**Biochemist:** The target is HPr from Bacillota, a phosphocarrier protein in bacterial sugar uptake.

Target sequence: MVETKGVIKIPIGLHARPAVIFIQKASEFTSNIKLIKDEFEVDGKSIMGVMSLALGHGEEVTIRAEGEDEQEAVETLIKLLEELA

Starting minibinder, 63 residues: SPAADYREYLRLLSEANEVNQRRLGALVENGEATKAGVDRVMDDFYDRLLEIFFDDKRKRAAQ

This is the structural model for those sequences.
Amino acid sequence: MVETKGVIKIPIGLHARPAVIFIQKASEFTSNIKLIKDEFEVDGKSIMGVMSLALGHGEEVTIRAEGEDEQEAVETLIKLLEELA
Amino acid sequence: SPAADYREYLRLLSEANEVNQRRLGALVENGEATKAGVDRVMDDFYDRLLEIFFDDKRKRAAQ
């Protein structure tokens, strides 16, 4: 299990097209992936889950991955939060 | 209230998802589940999600 915090650098936040790109990449990993904001934890492979966090630009989120590819998943997904800008 | 605004946000997301699922299903039933047909439905879905998200951000910024 790996947990890493990232900051949303996407100007419009993690929603709509950026959120779809995020969940599609997350779904390529076999690991169980969660996005955590404050007390809320959602499935990182679910568009409705990701959108429910309402993550805007400049907000912090924790990515937790648990599985065979957990390290690669976290590294890749954190980079997406920075590069989908 | 912030809590009421968040509940409305979630309600709107759920409604948008239901509409999207029905539109995709209609494409299949009509034999119109082509790449272009699906892309059009998904683009409309993304536009709706964007509206919901920014309306919510506007409400929270005003509080």

What is the site like?

**Structural biologist:** It spans the target's helical residues A16, R17, V20, I47, M48, M51 and S52, loop residues I12 to H15 and A54 to G56, and strand residues F40 and E59. Every structure and effect here is computed, with no lab measurement behind it.

**Biochemist:** Suppose someone swaps in Y46L, in the binder's second helix. Is that an upgrade?

**Structural biologist:** The starting design has no reliable pose, so Y46 has no assignable partners. The prediction is a wash, and the mutant cannot be placed reliably either.

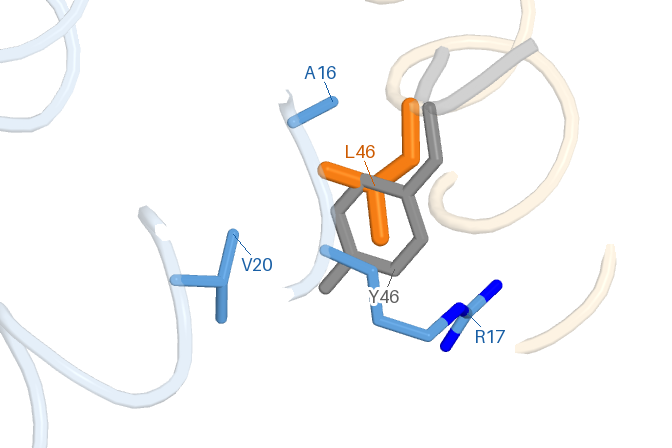
Y46L near target A16, R17 and V20, with the old side chain gray, the new one orange and target residues blue. Dashes in these pictures mark polar contacts in a single prediction; a bond that most other predictions lack is treated as absent in the text.

**Biochemist:** Can I order V19E, in the first helix, without worrying about losing binding?

**Structural biologist:** Yes, predicted binding holds steady, though the pose remains unsettled. The starting design stays.

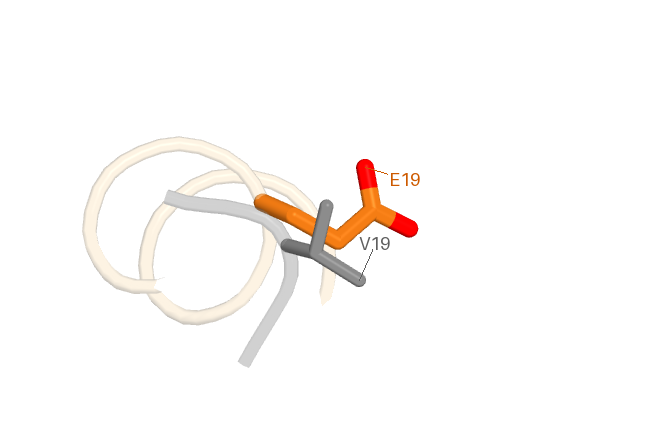
V19E, with no target residue close enough to draw.

**Biochemist:** If the starting design acquires Y9F and R60Y, one in each helix, which way does binding move?

**Structural biologist:** Downward, the prediction says. Neither design docks convincingly, so contacts cannot explain why.

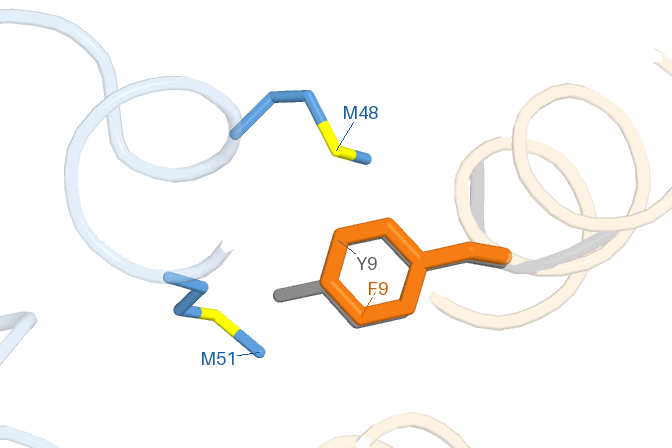
Y9F near target M48 and M51, with the old binder overlaid on the mutant's pose.

**Biochemist:** Is the effect of Y46L plus K57L, both in the second helix, positive, negative or null?

**Structural biologist:** Strongly positive for predicted affinity, making this the best design so far. A definite pose appears, with L46 resting against target A16, R17 and V20, and L57 grazing target I12. Since Y46L alone changes little, K57L matters, at least alongside it, though its faint contact does not explain the gain. Both mutations carry forward.

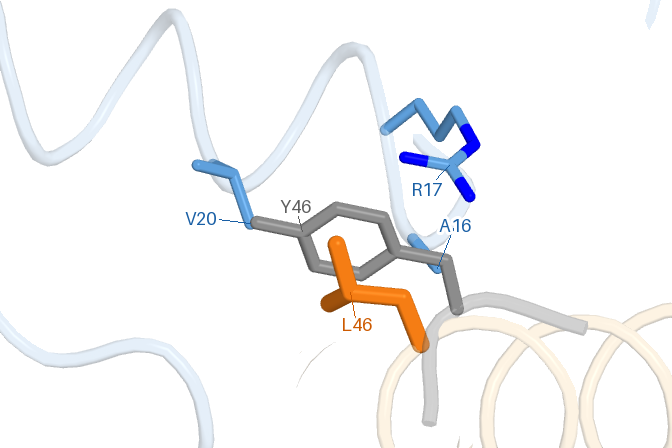
Y46L beside target A16, R17 and V20.

**Biochemist:** Suppose someone adds L13M and N17I in the first helix. An upgrade?

**Structural biologist:** L13 leans on target M51, and N17 on target M48. Changing both is a large predicted downgrade, with no dependable pose left. The fit against those methionines may be disturbed, but neither mutation can be blamed individually.

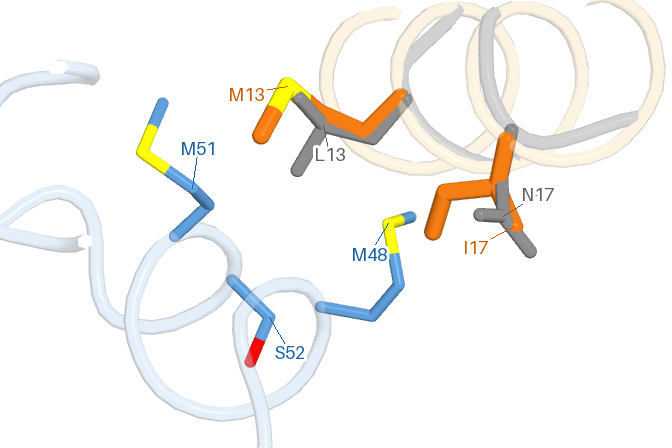
L13M and N17I overlaid on the earlier pose, near target M48, M51 and S52.

**Biochemist:** Can I safely order L49W, in the second helix?

**Structural biologist:** L49 sits against target A16 and M51. No, predicted binding drops sharply, and the docking becomes uncertain. Tryptophan is probably too bulky for that space.

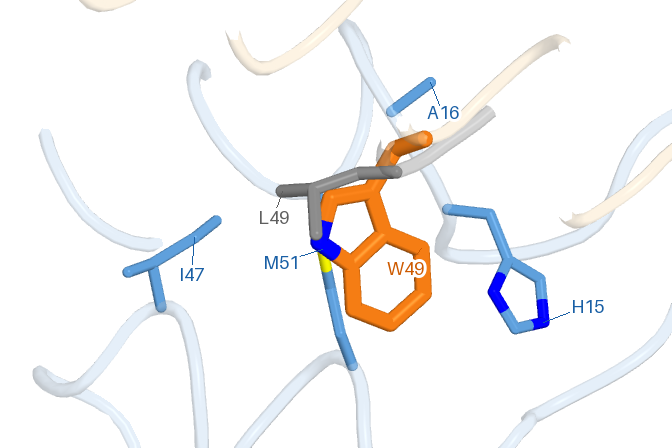
L49W among target H15, A16, I47 and M51.

**Biochemist:** If the best design so far acquires L46F, where does binding go?

**Structural biologist:** L46 covers target A16, R17 and V20. Modelled binding goes far downward, and the mutant has no clear placement. A flat, rigid ring may fit this helical surface less well than branched leucine.

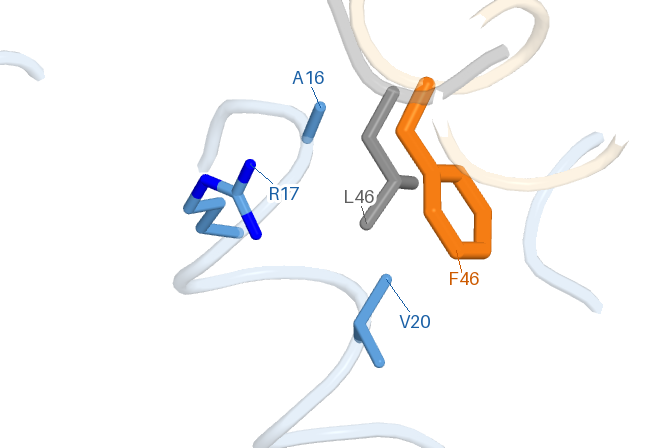
L46F beside target A16, R17 and V20.

**Biochemist:** Is F53T, further along that helix, positive, negative or null?

**Structural biologist:** F53 nestles among target I12, G13, L14, H15, M51 and A54. The predicted effect is negative. Threonine keeps only target H15, and although other contacts form, including a hydrogen bond from binder Y9 to that histidine, binder D47 loses its salt bridge to target R17. The small side chain probably leaves the hollow underfilled.

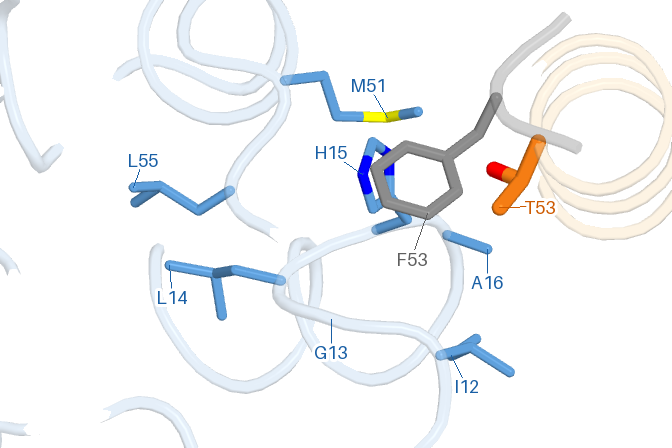
F53T with target I12 to A16, M51 and L55.

**Biochemist:** Suppose someone swaps in L46W and L50A together. Is that an upgrade?

**Structural biologist:** L46 meets target A16, R17 and V20, while L50, a turn away, lies on target H15. No, it is a predicted downgrade. W46 retains target R17 and V20, and A50 only brushes target H15 and A16. Binder F54 gains target H15, while F53 loses target I12. Poorer packing at either mutated position could be responsible.

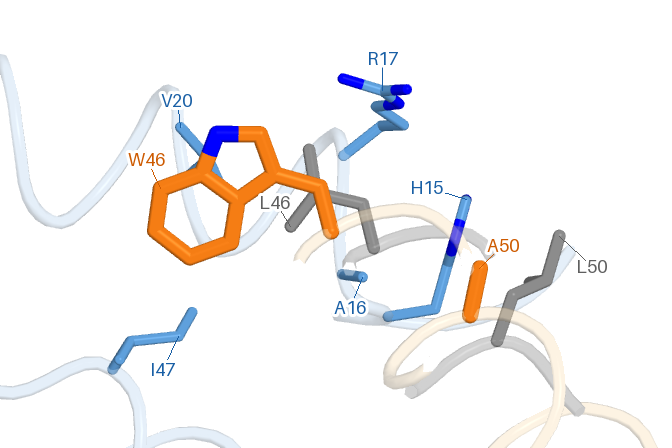
L46W and L50A near target H15, A16, R17, V20 and I47.

**Biochemist:** Can I order F53H without losing binding?

**Structural biologist:** That replaces the ring lodged between the target's loops and its M51. No, expect a steep drop, with no trustworthy pose. Histidine is aromatic but smaller and more polar, so together with threonine it suggests a need for hydrophobic bulk.

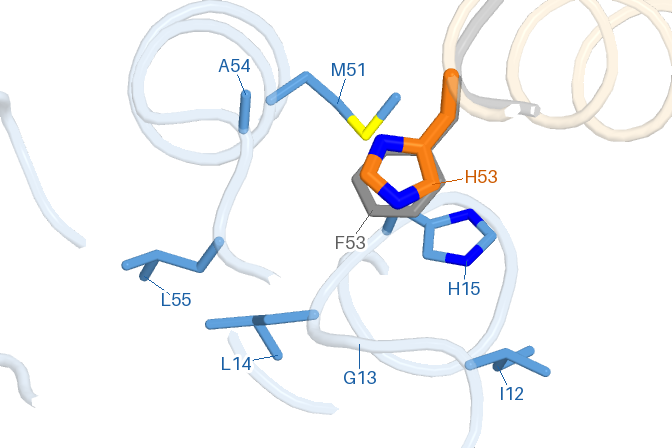
F53H with target I12 to H15, M51, A54 and L55.

**Biochemist:** If the best design so far acquires L13M and L46M, which way does binding move?

**Structural biologist:** L13 touches target M51, and L46 the patch around target V20. Far downward, by prediction, and the pose is no longer defined. Flexible methionine may pack less firmly than leucine, but the two mutations are not tested separately.

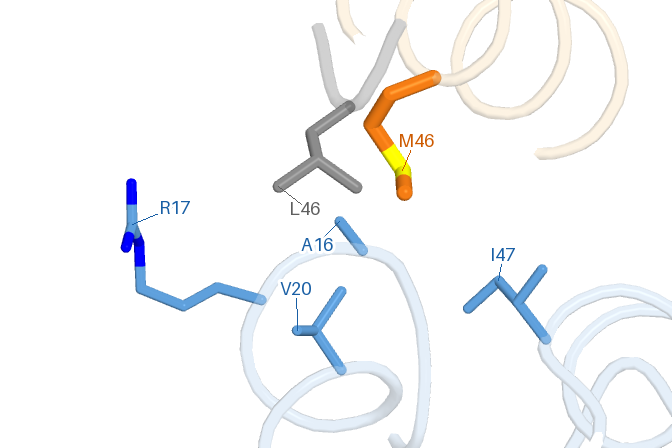
L46M near target A16, R17, V20 and I47.

**Biochemist:** Is the effect of A4E positive, negative or null?

**Structural biologist:** A4, early in the first helix, has no consistent target partner. The computed effect is null. Glutamate finds no partner either, which probably explains the tolerance.

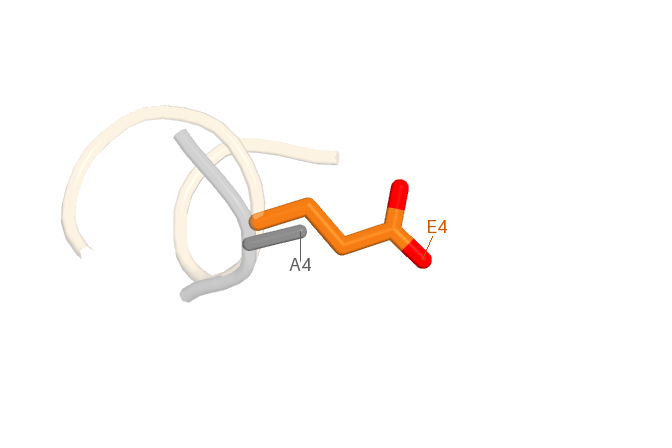
A4E, with no target residue within drawing range.

**Biochemist:** Suppose someone swaps in E32D. An upgrade?

**Structural biologist:** E32 lies in the binder's loop, with no lasting target contact. No, the prediction is more of a wash. Aspartate keeps the charge and likewise stays off the interface. Neither this nor A4E is kept.

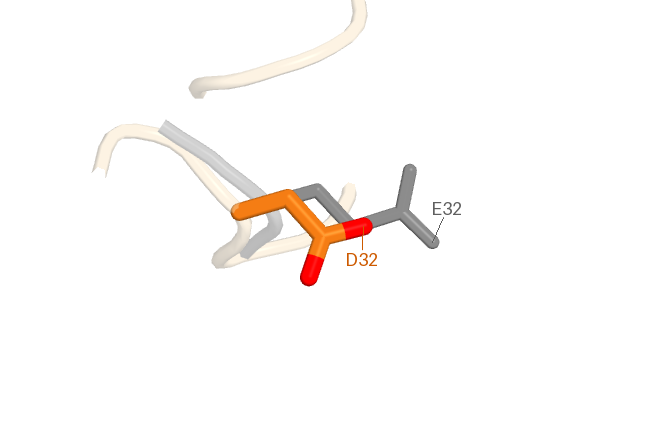
E32D, with no target residue near enough to show.

**Biochemist:** Can I order L13V with D47Y and not worry?

**Structural biologist:** L13 contacts target M51, and D47, in the second helix, forms a salt bridge with target R17. No, predicted binding falls a long way, and placement becomes unreliable. Valine shortens the reach and tyrosine removes the charge, and either could account for it.

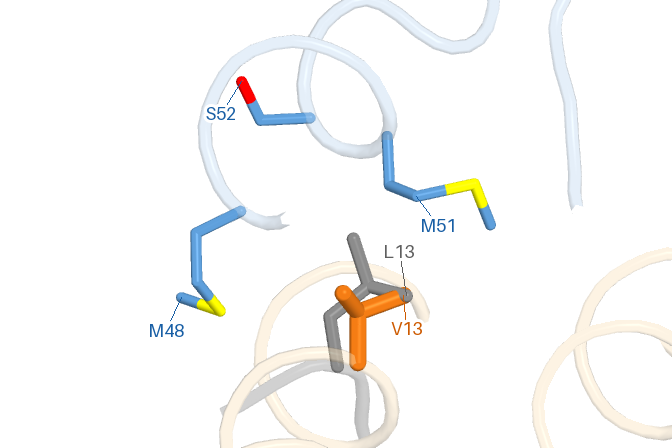
L13V near target M48, M51 and S52.

**Biochemist:** If the best design so far acquires Y6R, which direction does binding take?

**Structural biologist:** Y6, in the first helix, rests on target F40 and hydrogen-bonds to the backbone of target S52. Predicted binding moves upward, so Y6R carries forward. R6 keeps that hydrogen bond, binder L13 now reaches target S52, and binder R60 bonds to the backbone of target A54. Flexible arginine may let both helices settle more closely.

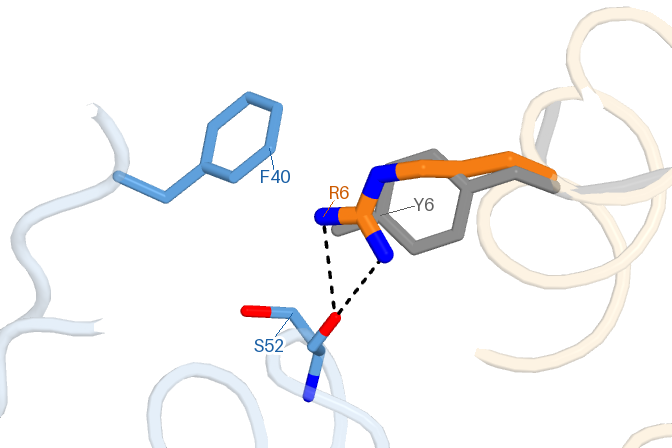
Y6R beside target F40 and S52.

**Biochemist:** On that background, is L50D positive, negative or null?

**Structural biologist:** L50 lies against target H15. The effect on predicted affinity is strongly positive, giving a new best design so far. D50 contacts target H15 and A16, hydrogen-bonds to that histidine and the alanine's backbone, and forms a salt bridge with target R17. Binder D43 adds a backbone hydrogen bond to that arginine, and F54 meets target I12 and H15. The carboxylate probably suits the start of this target helix, where an exposed backbone amide and a positive side chain offer partners that leucine cannot use.

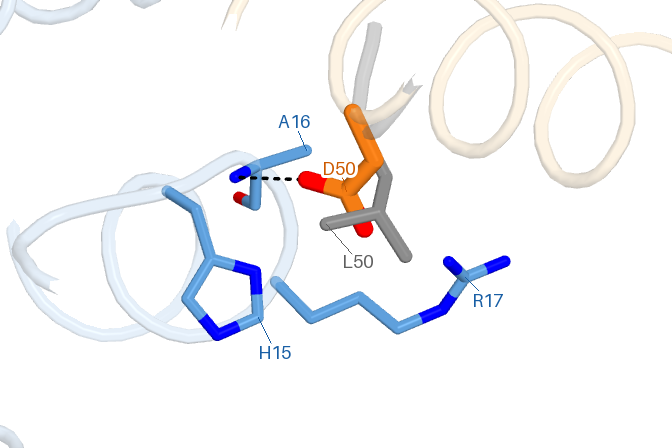
L50D beside target H15, A16 and R17.

**Biochemist:** Suppose someone then swaps in D50G and F54Q. Is that an upgrade?

**Structural biologist:** D50 holds that polar network, and F54 covers target I12 and H15. No, it is a large predicted downgrade. G50 only skims target H15 and A16, Q54 scarcely reaches target I12 and H15, and binder F53 loses target L14. Lost polar bonds, thinner packing and glycine's poor helix propensity could all contribute.

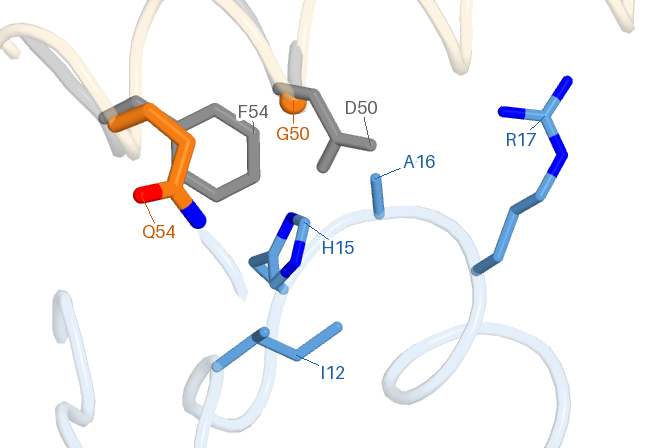
D50G and F54Q near target I12, H15, A16 and R17.

**Biochemist:** Which design is best overall?

**Structural biologist:** The one carrying Y6R, Y46L, L50D and K57L. It has a confidently modelled interface and is predicted to bind far better than the start.

Its sequence: SPAADRREYLRLLSEANEVNQRRLGALVENGEATKAGVDRVMDDFLDRLDEIFFDDLRKRAAQ

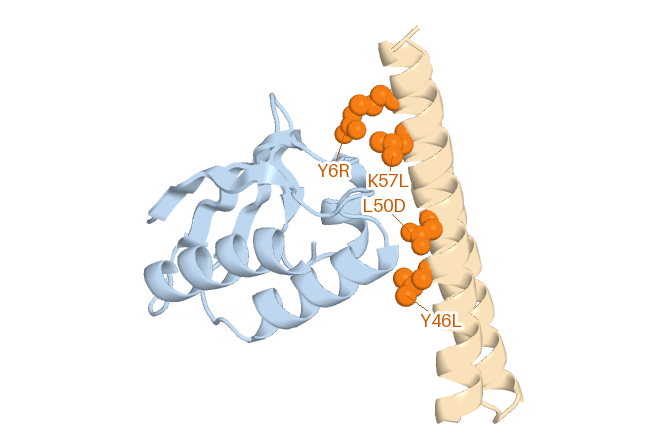
The final complex, with the target pale blue, the binder pale orange and side chains that differ from the start as orange spheres.

**Biochemist:** So what does this target want from a binder?

**Structural biologist:** The predictions favor aspartate at binder position 50, facing target H15, A16 and R17, with binder D43 and D47 also pairing with that arginine. Around it they favor fitted hydrophobic side chains: leucines at 46 and 49, phenylalanine at 53 and, less certainly, at 54. L57 helps alongside L46, for unclear reasons.

On the first helix, they prefer arginine to tyrosine at 6, while Y9, L10, L13 and N17 line the target's M48, M51 and S52 surface. From the second helix, R60 engages target A54 and E59. Those supporting residues are never tested singly.

The predictions argue against aromatic replacements at 46 or 49, smaller polar residues at 53, and the paired mutations that disturb L13 or remove the acids facing target R17.